# Fitting a minibinder to a bacterial immunity protein

The surface this binder covers is mostly helical, with hydrophobic side chains set among polar and charged ones. It belongs to a contact-dependent growth inhibition system immunity protein from Burkholderiales, possibly a single domain of it.

Target sequence: MLDFWGGSVMGVHRILRCLFSACLNQDFDLIFGTADDAIRAFFDHGSRDEVLAAIEEIRAIVNMNLQESEAQKLILEDLGSCYYYPADWPSAALWLNHVVGLLGG

Starting minibinder, 94 residues: GARIRVRASRPPEDLAAIEDALEGLRDEGLVFDVTITRDEDEERYEIDVSGIRARNGRITRAQRKAIYLAALELGLLFPENGNPTIQLELDDLQ

Structure prediction before any mutation:
């Protein structure tokens, strides 16, 4: 049973859901080149407030200390990333902190 | 043509801002149709931008980037508690 009072419903991650679904879509490598380039495109396009909000959402996820399988489900299923970070990164936390760096955080 | 569909359980905060979010597409010379669905009873809201295509020739890489960034901006029009989702459909890209 999902416990609405015990877990913020899905830890609503509006900015990341939009970012990953739109910029890390199934064709991101054809459109942007690399996942890093897709994130940089968001950094260049987004407002300062949107970028800062994305950083806050990423840090909140890292601070949840999810099991790796839970993190994969969140990033690859719930947030909609088609970039398969486990092929390039040992953990979600390492990749997400790298993304924060790309966003200037 | 390409298609952007954004769905949420809460309405967008400012319907007039939809045109602002689509401005990047028009600035890149893309044409498209927009359909807005508001079903208050089912708490189902959708912005459907369909038939996205270049006026002349194939969609360029810059135009494809604009499509993805517009999808992002459209998603951001919805409040966080509406849990917006974005679905993108592009033509065969080579």
């Amino acid at each position: 049973m999902l416990d609405f009072w015990g877990g913020s419903v899905m830890g609503v991650h509006r900015i990341l859901r939009c970012l990953f679904s739109a910029c890390l879509n199934q064709d991101f490598d054809l459109i942007f080149g690399t996942a890093d380039d897709a994130i940089r495109a968001f950094f260049d396009h987004g407002s300062r407030d949107e970028v800062l909000a994305a950083i806050e959402e990423i840090r909140a996820i890292v601070n949840m200390n999810l099991q790796e399988s839970e993190a994969q489900k969140l990033i690859l299923e719930d947030l909609g990333s088609c970039y398969y970070y486990p092929a390039d990164w040992p953990s979600a936390a390492l990749w997400l902190n790298h993304v924060v760096g790309l966003l200037g955080g | 043509g390409a298609r952007i569909r954004v769905r949420a359980s809460r309405p967008p905060e400012d319907l007039a801002a939809i045109e602002d979010a689509l401005e990047g597409l028009r600035d890149e010379g893309l044409v498209f149709d927009v359909t807005i669905t508001r079903d208050e009873d089912e708490e189902r809201y959708e912005i459907d931008v369909s038939g996205i295509r270049a006026r002349n020739g194939r969609i360029t890489r810059a135009q494809r980037k604009a499509i993805y960034l517009a999808a992002l901006e459209l998603g951001l029009l919805f409040p966080e508690n509406g849990n917006p989702t974005i679905q993108l459909e592009l033509d065969d890209l080579q």

All structures and outcomes here are computed predictions about the interface, and none is measured. Each variant is made from the best design so far, the incumbent, and compared with it. Mutations always refer to the binder. The first incumbent is the starting design, which cannot be placed reliably on the target.

## Helix 2 and the binder's C-terminal stretch

R61 lies in binder helix 2, with no dependable contacts. Would R61L be preferred over the incumbent for engaging the target? No, neither is predicted to bind better. Trading a positive charge for leucine leaves the placement unresolved, and the incumbent stays.

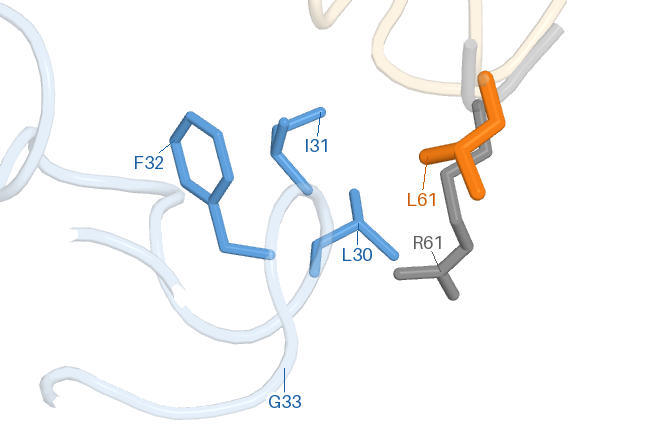
R61L near target L30, I31 and F32, with the old side chain gray, the new one orange and target residues blue. These views use one predicted model apiece and draw its polar contacts as dashes; only those that persist from model to model count as bonds in the text.

R64 and L72, also in helix 2, have uncertain partners. With R64E/L72E, would the binder hold on more firmly? No, it is predicted to hold less firmly, and the pair is dropped. The added negative charge may be unwelcome, but no trustworthy contacts show why, and neither mutation is isolated.

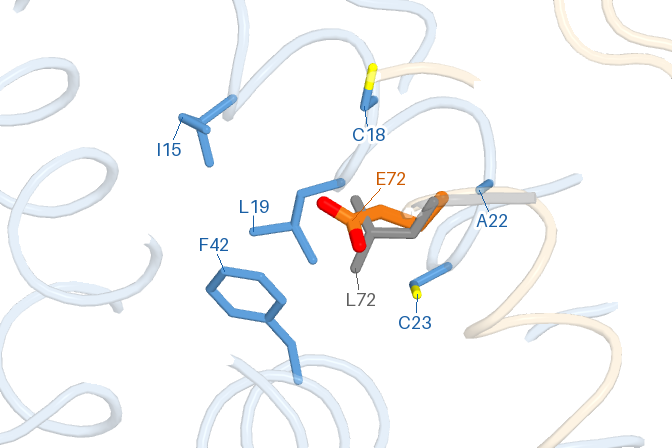
L72E with target C18, L19, A22 and F42.

Does L69F/E73Q, at two more helix 2 positions with unknown contacts, give the target a stronger partner? No, the prediction is an equivalent one. Together, a larger hydrophobic group and a neutralized acid leave the binder's position in doubt, so neither is kept.

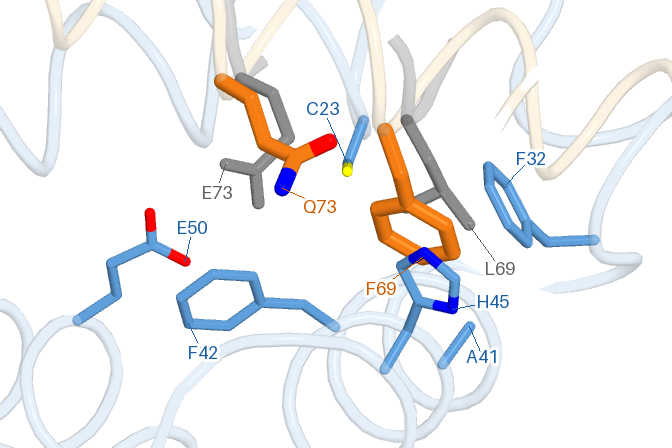
L69F/E73Q with target F32, A41, F42, H45 and E50.

R61H/I86K pairs a helix 2 mutation with one in strand 4, where the partners of I86 are equally unclear. Does it tend to improve or spoil predicted binding? It seems to do neither. No reliable arrangement emerges, and the incumbent stands.

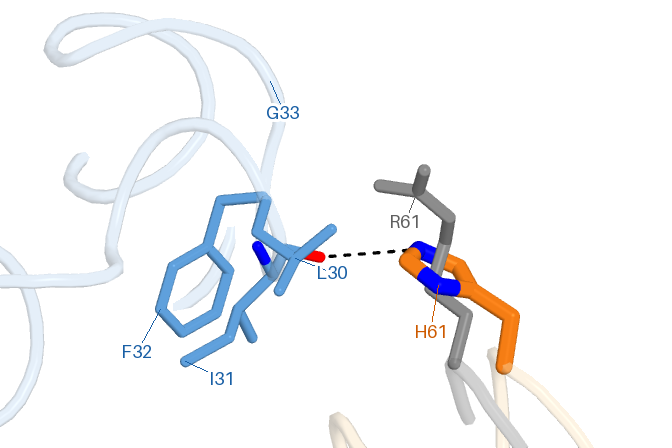
R61H with target L30, I31 and F32.

R61M replaces the same arginine with a flexible, uncharged chain. Would this variant be preferred? No, neither design is expected to bind better. The placement remains unsettled, and the similar results with leucine and histidine suggest that position 61 is not what limits this design.

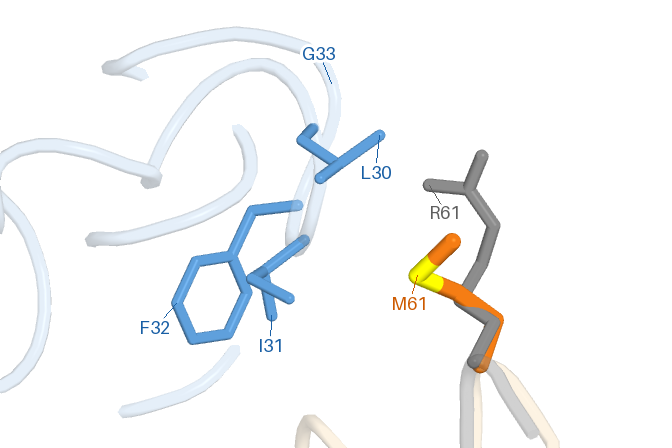
R61M with target L30, I31 and F32.

E73 is an acidic helix 2 residue without an established partner. Would E73L make the binder hold on more firmly? No, the modelled hold is about as firm as before. Removing this charge, as in the earlier variant with glutamine, does not settle where the binder sits.

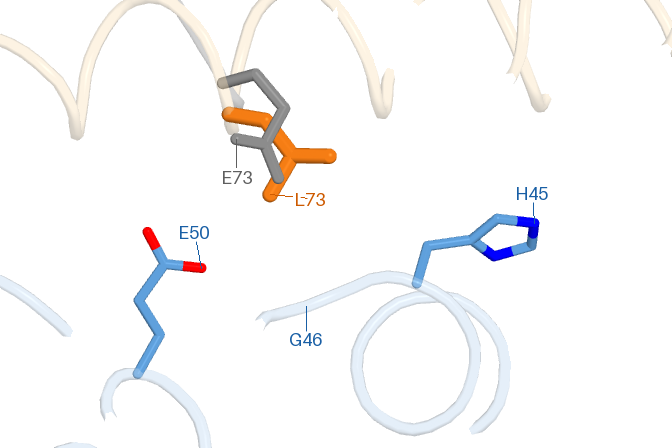
E73L with target H45, G46 and E50.

R61M/P84H combines the helix 2 methionine with the replacement of a loop proline whose contacts are undetermined. Does the target gain a stronger partner? No, an equivalent one is predicted. Histidine allows more backbone freedom than proline, but the complex stays ill defined and the pair is set aside.

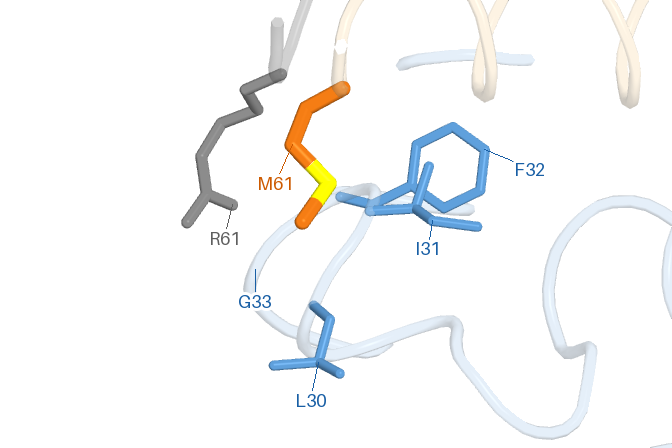
R61M, from R61M/P84H, with target L30, I31 and F32.

L93 sits in a loop near the binder's C-terminus, with no assignable contacts. Does L93K tend to improve or spoil computed binding? It seems to do neither. The binder still lacks a credible position, so lysine is not kept.

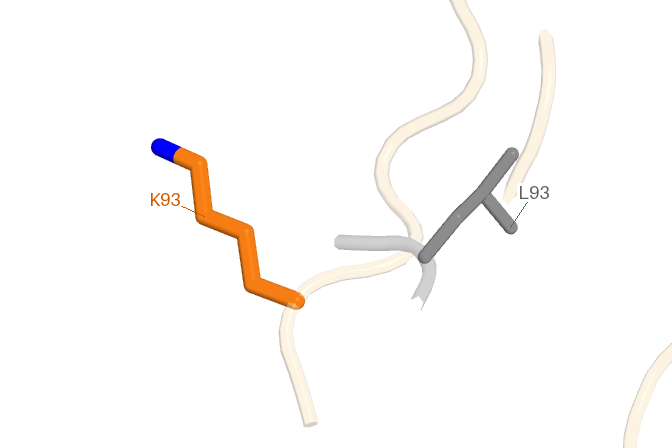
L93K, with the old binder laid onto the new pose and no target residue close enough to draw.

Y68F/L69Q removes a hydroxyl and makes the next helix 2 residue polar, both at sites with uncertain contacts. Would it be preferred? No, the incumbent is predicted to bind better. With the placement still doubtful, contacts cannot explain the loss or assign it to either mutation.

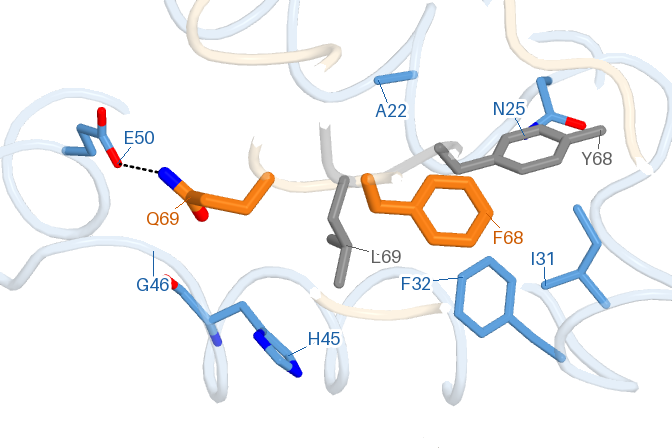
Y68F/L69Q with target A22, N25, I31, F32 and H45.

L76 in helix 2 and E80 in the following loop also lack defined partners. With L76S/E80D, would the binder hold on more firmly? No, the predicted hold is less firm, and the pair is dropped. Both side chains shorten, which might cost useful reach, though the structure is too uncertain to tell.

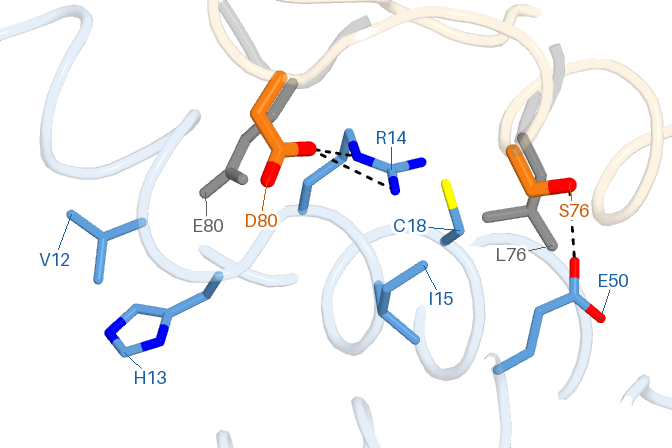
L76S/E80D with target R14, I15, C18 and E50.

Does L93Y, which puts an aromatic ring in place of that poorly located loop leucine, give the target a stronger partner? No, the computed result is an equivalent one. Like lysine, tyrosine leaves the arrangement unresolved, suggesting that this position matters little. The starting design remains the incumbent.

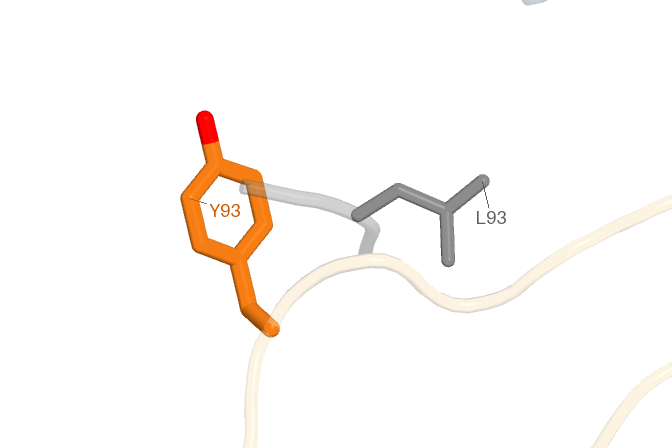
L93Y, with the old binder laid onto the new pose and no target residue near enough to show.

## Helix 2 near target I31 and F32

K65 is a positively charged helix 2 residue with no dependable contacts. Does K65Q tend to improve or spoil predicted binding? It improves it greatly, and this variant becomes the incumbent.

The binder now has a well-defined position. Q65 forms a hydrogen bond to the backbone of target I31 and rests against target I31 and F32. A neutral amide probably suits this spot because it can satisfy a backbone polar group without bringing a charge up against hydrophobic side chains.

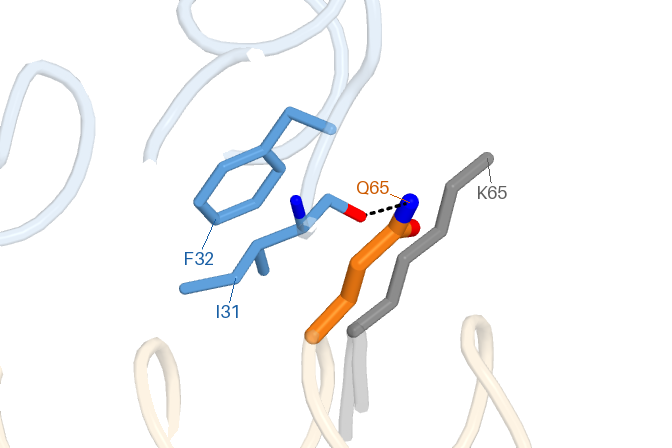
K65Q with target I31 and F32.

Next door in helix 2, R64 lies against target I31. Would R64L be preferred over the incumbent? Yes, it is predicted to bind better, and it is carried forward with K65Q.

L64 touches the same isoleucine, so the gain probably comes from a better chemical match: leucine offers nonpolar contact without a charged group to keep solvated. That reading also fits the earlier loss with R64E/L72E.

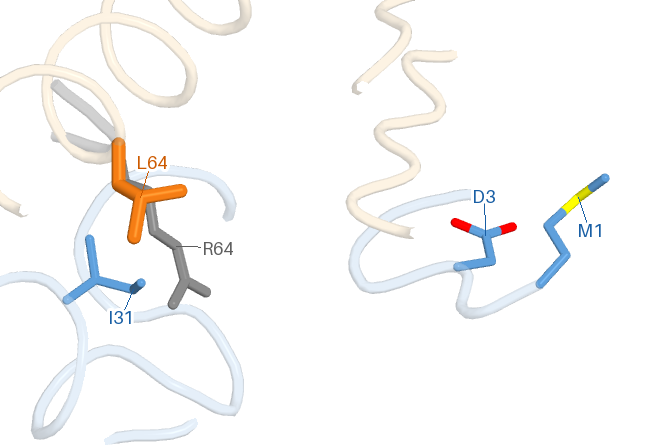
R64L with target M1, D3 and I31.

## The loop beside target R14

Binder E80 only grazes target G11, R14 and R17. With E80P, would the binder hold on more firmly? No, it is expected to hold less firmly, so glutamate stays.

P80 sits against target R14. Elsewhere, binder E73 gains a hydrogen bond to target H45, while binder L88 and L90 meet target A22 and D27, respectively. These added contacts do not explain the loss. Proline may restrict the loop unfavorably or forfeit attraction to the arginines, although L76S/E80D retains the charge and also loses.

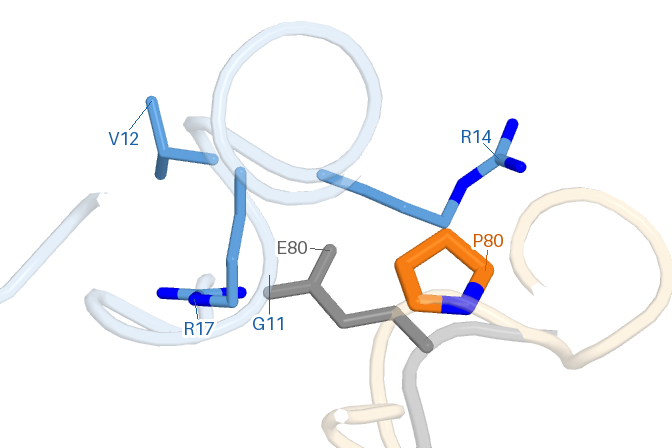
E80P with target G11, R14 and R17.

## Helix 2 near target A22

In helix 2, Y68 contacts target N25, I31 and F32. Does Y68F give the target a stronger partner? No, a far weaker one is predicted, and the incumbent stands.

F68 keeps target I31 and F32 but loses N25, and the binder shifts. Its L72 leaves target C18 and L19 and picks up C23. Binder E73 gains a hydrogen bond to target H45 and escapes the like charge of target E50, which binder F78 now touches, yet these changes do not compensate. The hydroxyl may help seat an aromatic ring here, consistent with the loss for Y68F/L69Q.

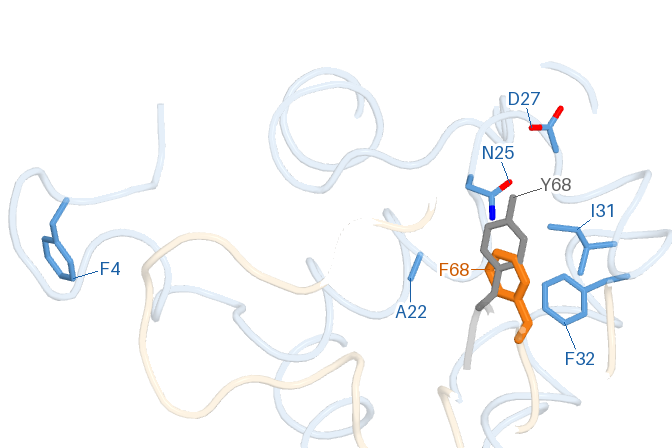
Y68F with target A22, N25, I31 and F32.

The incumbent's Y68 still meets target N25, I31 and F32, while L72, a helical turn away, touches target C18, L19, A22 and F42. Does Y68M/L72N tend to improve or spoil predicted binding? It improves it greatly, and both mutations are kept.

M68 nestles among target A22, C23, F28, I31 and F32. N72 touches target C18 and forms a hydrogen bond to the backbone of target L19. Binder R61, L69 and N83 gain contacts with target I31, A41 and M10, respectively, and binder E73 no longer lies close to the like-charged target E50.

Flexible methionine may fit this hydrophobic patch better than a rigid ring, while asparagine may anchor the helix without the charge that L72E brings. Neither mutation can be credited alone. The contact with target N25 disappears here too, so it is evidently not essential.

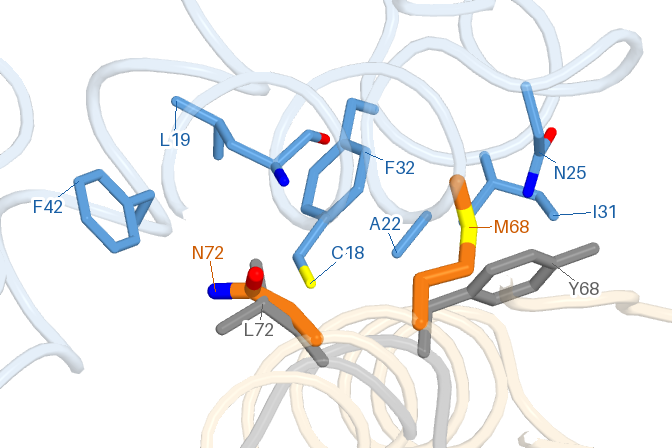
Y68M/L72N with target C18, L19, A22, I31 and F32.

## The whole interface

The best design overall is R64L/K65Q/Y68M/L72N. Its interface is modelled with confidence, and it is predicted to bind far better than the start.

Final sequence: GARIRVRASRPPEDLAAIEDALEGLRDEGLVFDVTITRDEDEERYEIDVSGIRARNGRITRAQLQAIMLAANELGLLFPENGNPTIQLELDDLQ

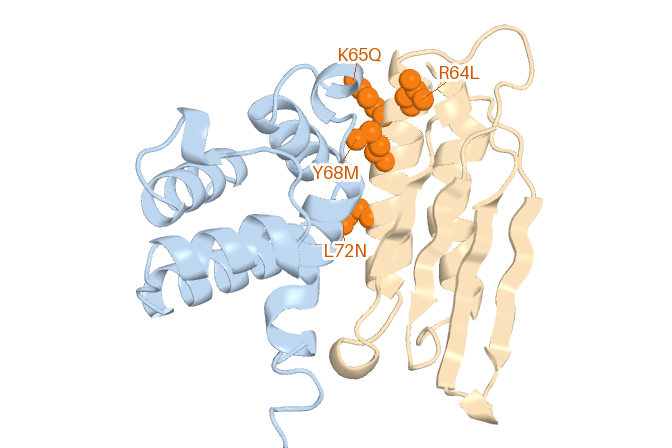
The final complex, with the target pale blue, the binder pale orange and side chains that differ from the start as orange spheres.

The predictions favor a binder whose helix 2 covers the hydrophobic patch around target I31 and F32 with uncharged side chains. Nonpolar residues supply the packing, with leucine at 64 and flexible methionine at 68. Neutral amides reach the target's backbone, with glutamine at 65 bonding to I31 and asparagine at 72 to L19. Positions 64 and 65 have individual support, whereas 68 and 72 succeed as a pair.

Unchanged residues complete the modelled interface. Binder R61 forms a hydrogen bond to the backbone of target L30, E73 to target H45, and N83 to target R17, while the backbones of binder L76 and F78 engage target R14. Binder L69, L76, P84, I86, L88 and L90 add nonpolar contact.

The predictions disfavor the original positive charges at 64 and 65, phenylalanine at 68 and proline at 80. They also count against paired glutamates at 64 and 72, and against shortening 76 and 80 together.